Designing a minibinder for 7,8-dihydroneopterin aldolase

The target is 7,8-dihydroneopterin aldolase from Chitinophagia.

Target sequence: MSIHNHMRISLNQVSFLGYHGMYAEEKKIGNNFIVDLYVDFTPAQNSITHLEHTVDYVTVFELVQKRMAIPTSLIETIVGDLADQILNEYSLVQEVYIKITKEKMPIKNFEGNISVALTKKRVV

Starting binder sequence: GSDELEALGLEGQLRLILTSPEVPIHLEATANFTLKLKEGEKISEEELKESLKEIREIQEQMEKNAREFMEEEAERLKKS

Every structure and every effect on binding described here is computed rather than measured.

What does His26→Arg do in the binder's second strand? It is predicted to stabilize the complex and is carried forward. Arginine keeps the backbone hydrogen bond that histidine makes with target Thr119, while neighbouring binder Leu27 gains a contact with target Val116. The new side chain has no steady partner of its own, so the benefit may be indirect.

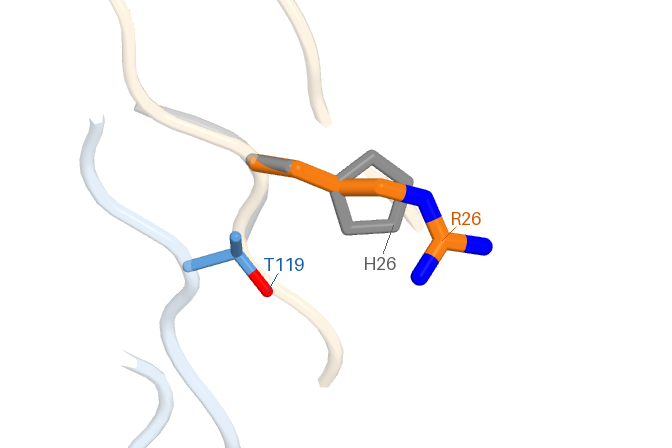
His26→Arg beside target Thr119, with the old side chain in gray, the new one in orange and the target in blue. In every panel, a dashed line is a polar contact in that particular model; the text goes by what most predictions agree on, which may be fewer bonds.

How does Pro24→Gly + Ala29→Val fare in the same strand? Computed binding goes up, making this the best design so far. Glycine gives up proline's packing against target Lys121 and Val123 but keeps the backbone hydrogen bond to Lys121. Where alanine only grazes target Ser115 and Val116, valine rests against target Ile114 and Val116, although binder Leu27 loses its Val116 contact. Better hydrophobic packing could explain the gain, as could removing a proline from a strand; the variant does not separate them.

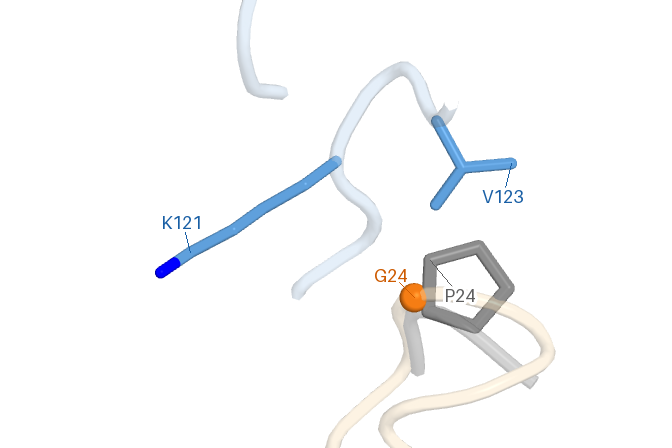
Pro24→Gly with target Lys121 and Val123.

What happens with Val23→Leu + Thr30→Val + Thr34→Arg? The modelled interaction gets much weaker, and the variant is dropped. Beforehand, binder Val23 sits in a loop at the fringe of the interface, and the two strand threonines make backbone hydrogen bonds with target Ser115 and Glu111. The mutated binder cannot be placed reliably on the target, so there are no new contacts to show which mutation matters.

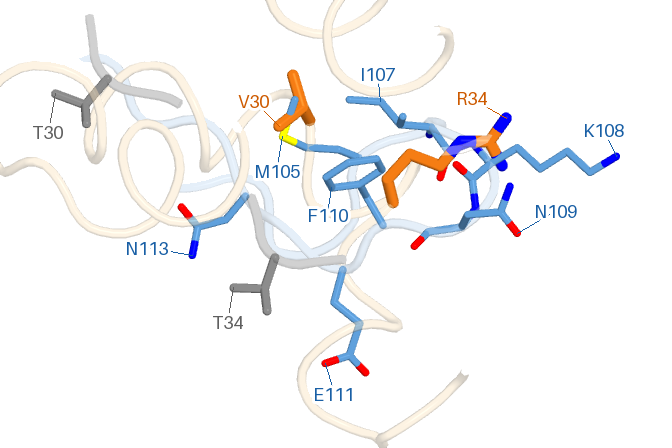
Thr34→Arg and Thr30→Val laid onto the earlier design's pose, with target residues including Phe110, Glu111 and Asn113.

Does Val29→Ile make a difference? Computed binding stays about the same, so valine remains. Isoleucine keeps this strand position's contacts with target Ile114 and Val116 and also reaches target Glu76. Valine may already cover the useful hydrophobic surface, leaving little to gain from an extra carbon beside a charged residue.

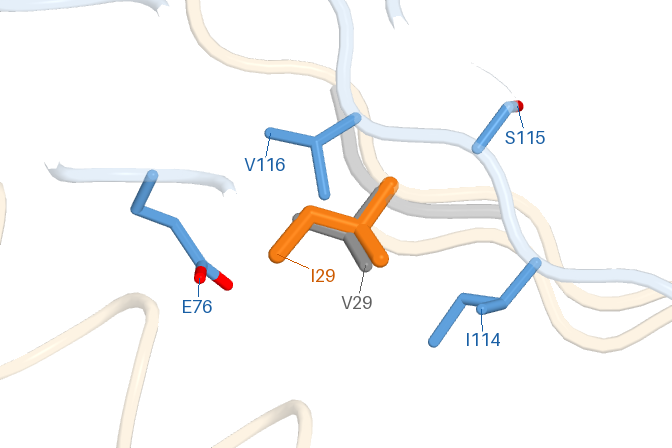
Val29→Ile among target Glu76, Ile114, Ser115 and Val116.

What about Ile25→Val + Thr34→Arg? The predicted stability of the complex is essentially unchanged, and the pair is not adopted. Valine lies against target Leu118 and Lys120 just as isoleucine does. Arginine keeps the backbone hydrogen bond to target Glu111 and adds a salt bridge to it. Exposed salt bridges often yield little because water competes for both charges, which may be the case here.

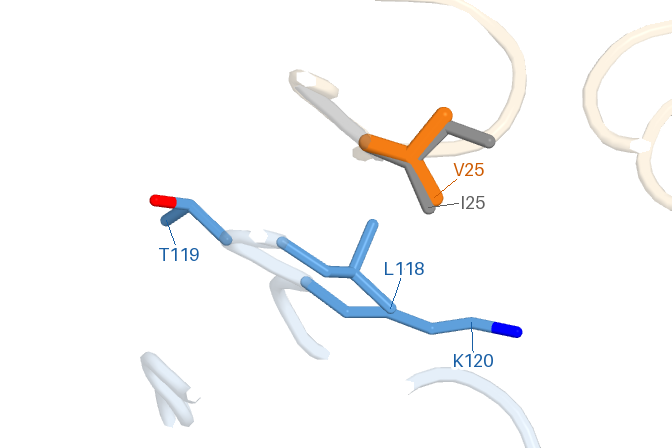
Ile25→Val with target Leu118, Thr119 and Lys120.

How does the complex respond to Ile25→Ser + Ala31→Asp + Glu54→Met? The set is predicted to destabilize it greatly and is discarded. In the best design so far, binder Ile25 touches target Leu118 and Lys120, binder Ala31 sits against target Met105 and Ile114, and Glu54 in the binder's second helix hydrogen-bonds to the backbone of target Lys108. No dependable arrangement emerges for the variant. Putting polar or charged groups against hydrophobic surfaces is a plausible cause, though no mutation is isolated.

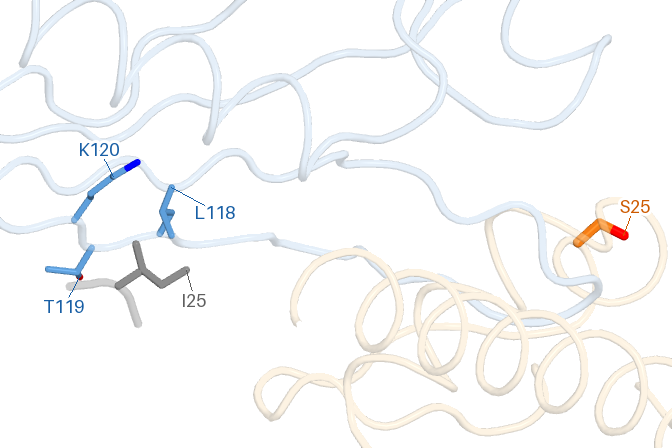
Ile25→Ser laid onto the earlier design's pose, beside target Leu118, Thr119 and Lys120.

What comes of Ile25→Val + Thr30→Val + Thr34→Arg? The modelled interaction gets stronger, and all three mutations are carried forward. Binder Val25 keeps the contacts with target Leu118 and Lys120, Val30 keeps the backbone hydrogen bond to target Ser115, and Arg34 adds packing and a salt bridge to its backbone bond with target Glu111. Since the other two mutations are neutral as a pair, Thr30→Val makes the difference here, perhaps by steadying the strand. It also appears in the much weaker variant with Val23→Leu, so its predicted benefit seems to depend on context.

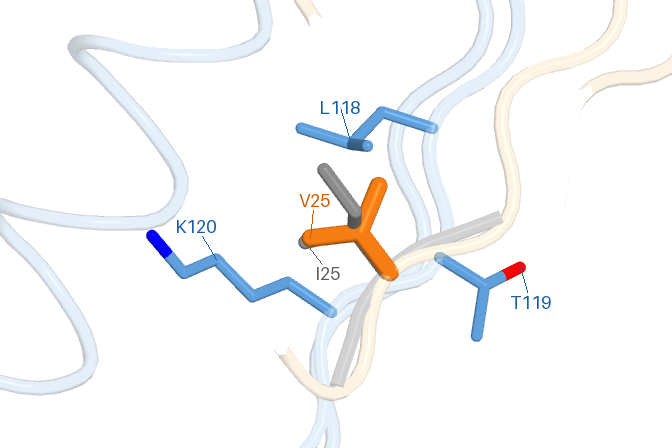
Ile25→Val next to target Leu118, Thr119 and Lys120.

What is the effect of Arg26→Ile + Glu28→His + Arg76→Asn? Computed binding goes down sharply, and none is kept. Before the change, binder Arg26 and Glu28 pair through their backbones with target Thr119 and Ala117, while Arg76 in the binder's second helix just brushes target Asp84. The variant's position on the target is too uncertain to interpret. It removes three charges at once, but the contacts do not establish a cause.

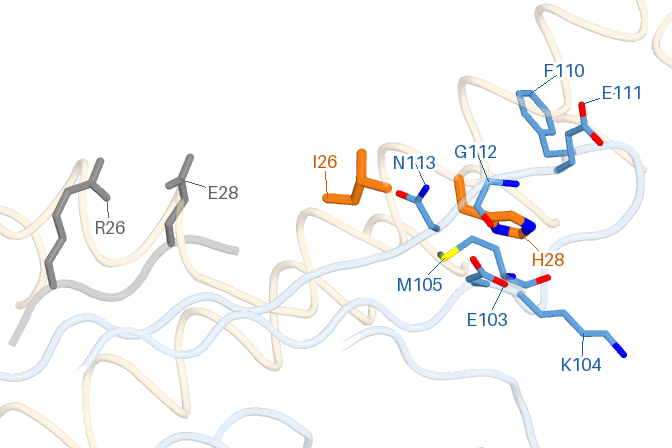
Glu28→His and Arg26→Ile laid onto the earlier design's pose, with target residues including Met105, Phe110 and Asn113.

Does Glu54→Gln matter in the second helix? The modelled interaction holds about level, and glutamate stays. Glutamate here only skims target Pro106, Ile107 and Lys108, whereas glutamine settles against Ile107. The two side chains are similar in size, so the result suggests that the negative charge contributes little.

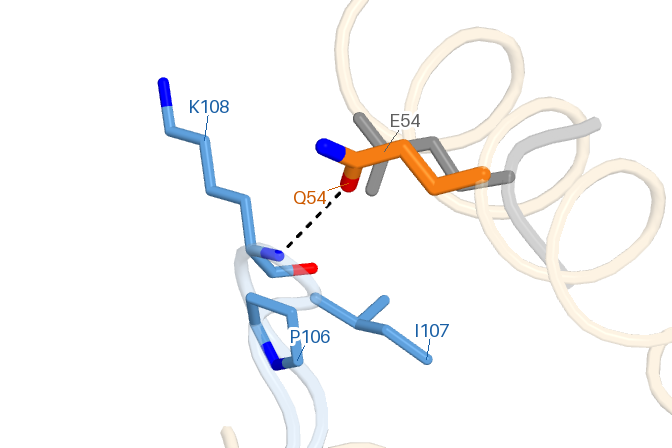
Glu54→Gln beside target Pro106, Ile107 and Lys108.

What does Asp3→Tyr do in the binder's first helix? It is predicted to destabilize the complex and is left behind. Neither residue has a lasting contact with the target. Elsewhere, binder Arg34 and Ile43 lose their packing with target Glu111 and Asn109, respectively, and binder Ser51 loses its hydrogen bond to the backbone of target Lys108. Aspartate often stabilizes the start of a helix, so the effect may travel through the binder's fold.

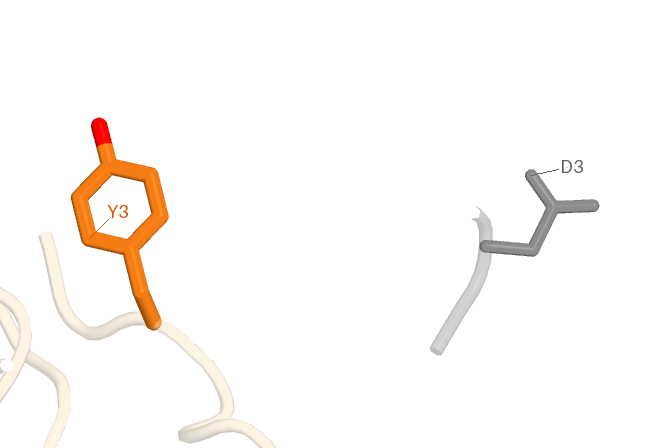
Asp3→Tyr, with the old binder laid onto the new pose and no target residue close enough to draw.

How does Val23→Leu fare alone? Computed binding is about unchanged, and valine is retained. Either loop residue only lightly touches the target around Lys121 and Val123. Binder Glu54 gains contacts with target Lys108 and Asn109, while binder Ala31 loses target Ile114 and binder Arg34 loses its packing and salt bridge with target Glu111. Only valine at binder position 25 separates this variant from Val23→Leu + Thr30→Val + Thr34→Arg, which is predicted to be much weaker, a sign that these mutations do not simply add up.

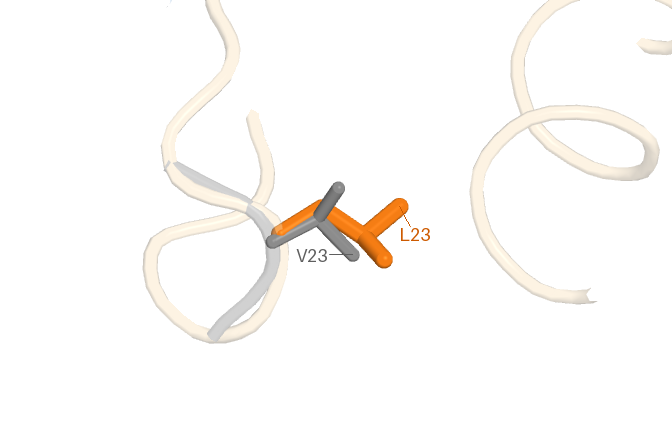
Val23→Leu, with no target residue near enough to show.

And what about Arg26→Val? The modelled interaction gets far weaker, so arginine stays. Arginine's backbone bonds to target Thr119, but with valine no trustworthy complex is found. Valine normally suits a strand, and the old contacts do not explain the loss. Since histidine also supports a modelled complex and isoleucine belongs to another much weaker variant, this position may prefer a polar side chain to a branched hydrophobic one.

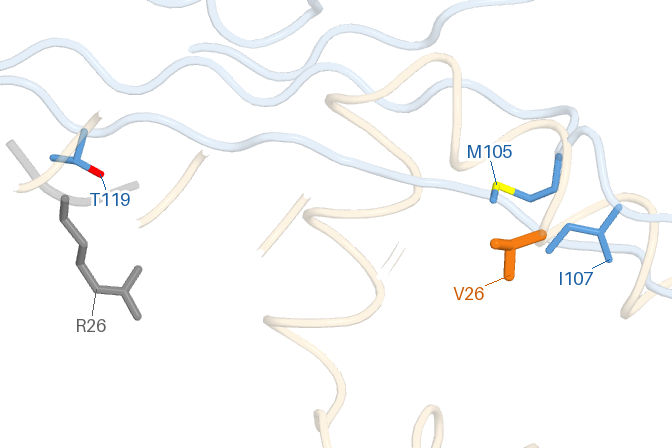
Arg26→Val laid onto the earlier design's pose, with target Met105, Ile107 and Thr119.

What follows from Lys49→Glu + Arg56→Ala in the second helix? Computed binding goes down steeply, and the pair is rejected. Neither original residue steadily touches the target, and the variant has no reliable placement, so contacts offer no explanation. Both mutations make an already acidic binder more negative, which might disturb its helix or its overall electrostatic fit.

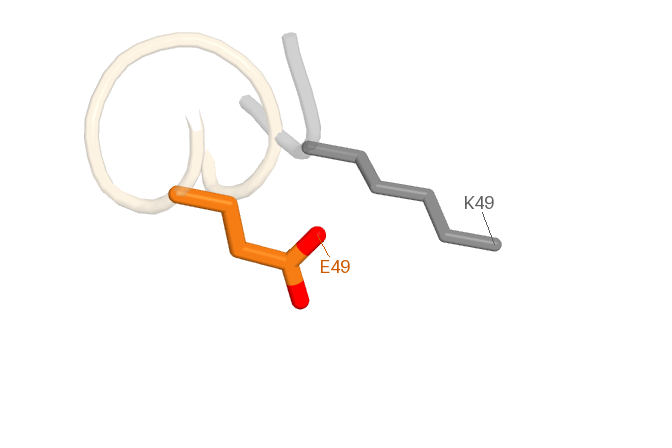
Lys49→Glu laid onto the earlier design's pose, with no target residue within drawing range.

How does Leu5→Ala + Glu63→Met turn out? The pair is predicted to destabilize the complex and is not kept. These positions, in the binder's first and second helices, have no steady target partner before or after. Even so, binder Ile43 loses target Asn109, binder Ile58 loses target Met105, and binder Ser51 loses its hydrogen bond to target Lys108. A change in the binder's internal packing may shift these residues, though either mutation could be responsible.

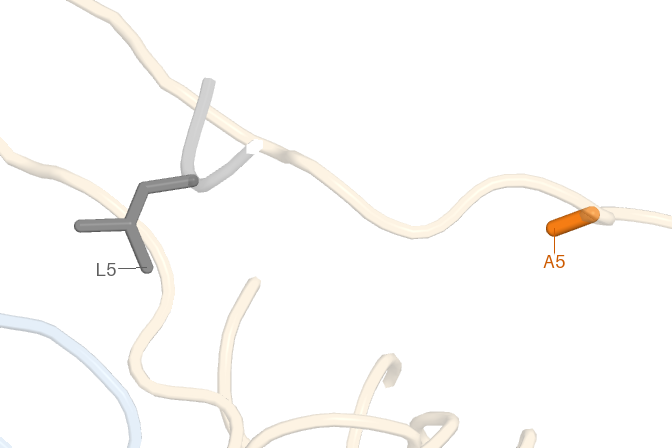
Leu5→Ala, with the old binder laid onto the new pose and no target residue close enough to show.

Where does Glu28→Arg + Arg76→Tyr lead? The modelled interaction gets much weaker, and the best design so far stands. In that design, Glu28 in the binder's second strand makes a backbone hydrogen bond with target Ala117, and Arg76 in its second helix only just reaches target Asp84. How the variant sits on the target is uncertain, so contacts cannot explain the loss. Computed binding falls sharply in both variants that replace these two residues, which suggests that at least one may matter, but neither is changed alone.

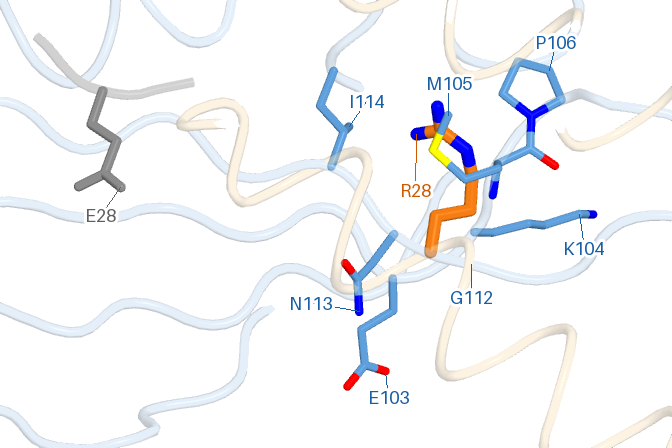
Glu28→Arg laid onto the earlier design's pose, with target residues including Glu103, Lys104 and Met105.

What does Leu14→Phe do in the binder's first strand? Computed binding goes up, and this becomes the best design so far. Neither side chain makes a lasting target contact. Binder Leu48 now meets target Phe110, while binder Val29 and Ala31 lose contact with target Ile114 and binder Ile58 with target Met105. The larger ring may reseat the second helix from within, but this mix of gains and losses does not by itself explain the improvement.

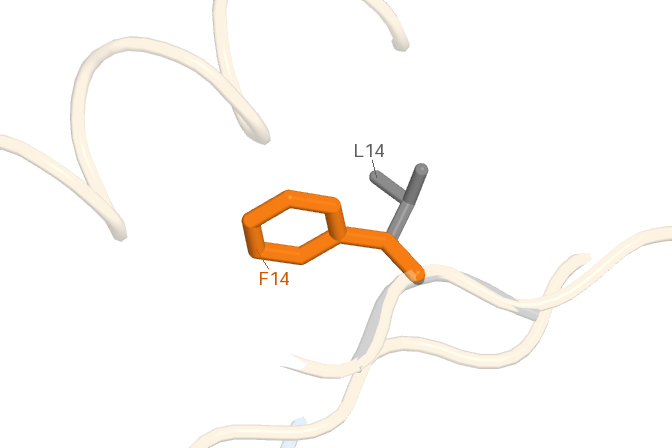
Leu14→Phe, with no target residue near enough to draw.

Does Glu54→Gln + Leu77→Ala change anything? The modelled interaction is about as strong as before, and neither mutation is adopted. Binder position 54 goes from resting on target Ile107 to only grazing Ile107 and Lys108. Near the end of the same helix, alanine loses leucine's faint touch on target Val123. Binder Arg76 loses both its salt bridge with target Asp84 and its closeness to the like-charged target Lys120, changes that may offset each other.

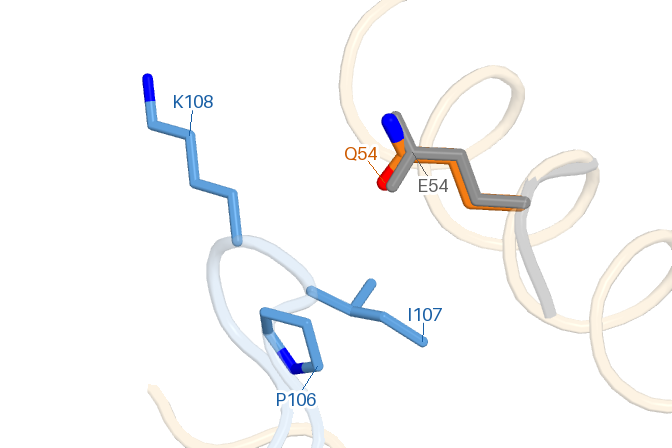
Glu54→Gln with target Pro106, Ile107 and Lys108.

What is the result of Gln59→Ile? Computed binding hardly moves, so glutamine remains. This position in the second helix has no steady target contact with either side chain. Its binder neighbour Ile58 regains contact with target Met105, apparently without much benefit.

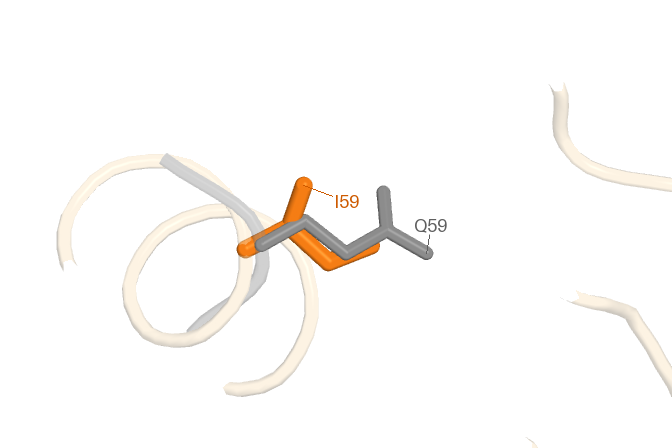
Gln59→Ile, with no target residue close enough to appear.

How does Ile43→Leu + Glu54→Leu + Ile55→Ala fare? The modelled interaction gets weaker, and the variant is set aside. The leucines at binder positions 43 and 54 preserve the contacts with target Asn109 and Ile107. Binder Ile55 lies against both target Ile107 and Phe110, whereas alanine scarcely reaches Ile107. Among other shifts, binder Leu48 loses target Phe110 and binder Arg34 loses its packing with target Glu111, while binder Ile58 gains target Pro106. Reduced hydrophobic cover for target Phe110 is a likely cause, though Ile55→Ala is not tested alone.

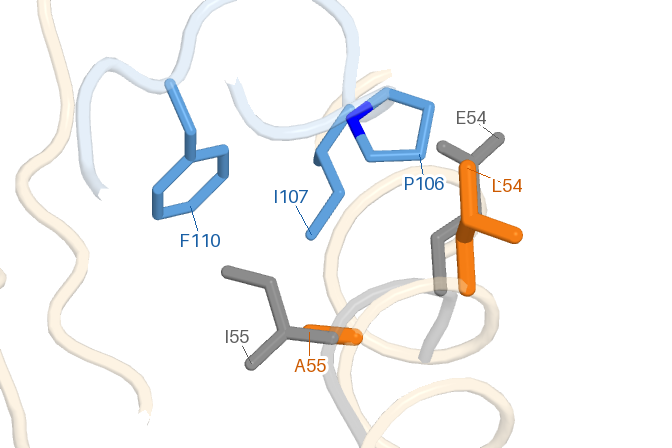
Glu54→Leu and Ile55→Ala with target Pro106, Ile107 and Phe110.

Which design is best overall? It is the one carrying Leu14→Phe + Pro24→Gly + Ile25→Val + His26→Arg + Ala29→Val + Thr30→Val + Thr34→Arg. Its computed binding is far stronger than that of the starting design, and its interface is predicted with confidence.

Final binder sequence: GSDELEALGLEGQFRLILTSPEVGVRLEVVANFRLKLKEGEKISEEELKESLKEIREIQEQMEKNAREFMEEEAERLKKS

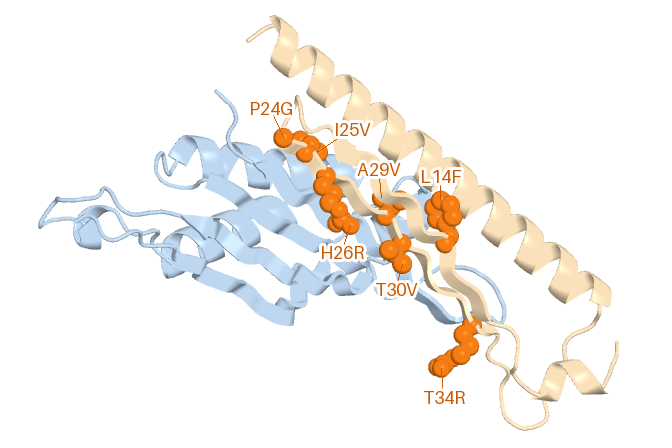
The whole final complex, with the target in pale blue, the binder in pale orange and the side chains that differ from the start as orange spheres.

What does this target want from a binder? The predictions favor a strand that pairs with the target's own, with backbone hydrogen bonds running from the even-numbered binder positions 24 to 36 to alternate target residues from Lys121 back to Asn109. Between them, hydrophobic side chains suit the surface: binder Val25 and Leu27 meet target Leu118, binder Val29 meets target Val116, and binder Phe33 and Leu35 meet target Phe110. Valine appears large enough at binder positions 25 and 29. Arginine is favored at 26, as is valine at 30 in the company of Val25 and Arg34.

The predictions also favor a helix with bulky hydrophobic groups, placing binder Leu48, Ile55 and Ile58 over the patch formed by target Ile107 and Phe110, and binder Phe69 against target Leu118. Charged partners complete the modelled interface, with binder Arg34 and Lys36 at target Glu111 and binder Glu47 at target Lys108, although an added salt bridge need not raise computed binding.

They disfavor valine at binder position 26 and tyrosine at 3. With less certainty, because the mutations come in groups, they also argue against polar residues at 25 and 31, a small residue at 55, replacing binder Glu28 and Arg76 together, and removing the positive charges at 49 and 56. Positions away from the target deserve care too, since they can move computed binding in either direction.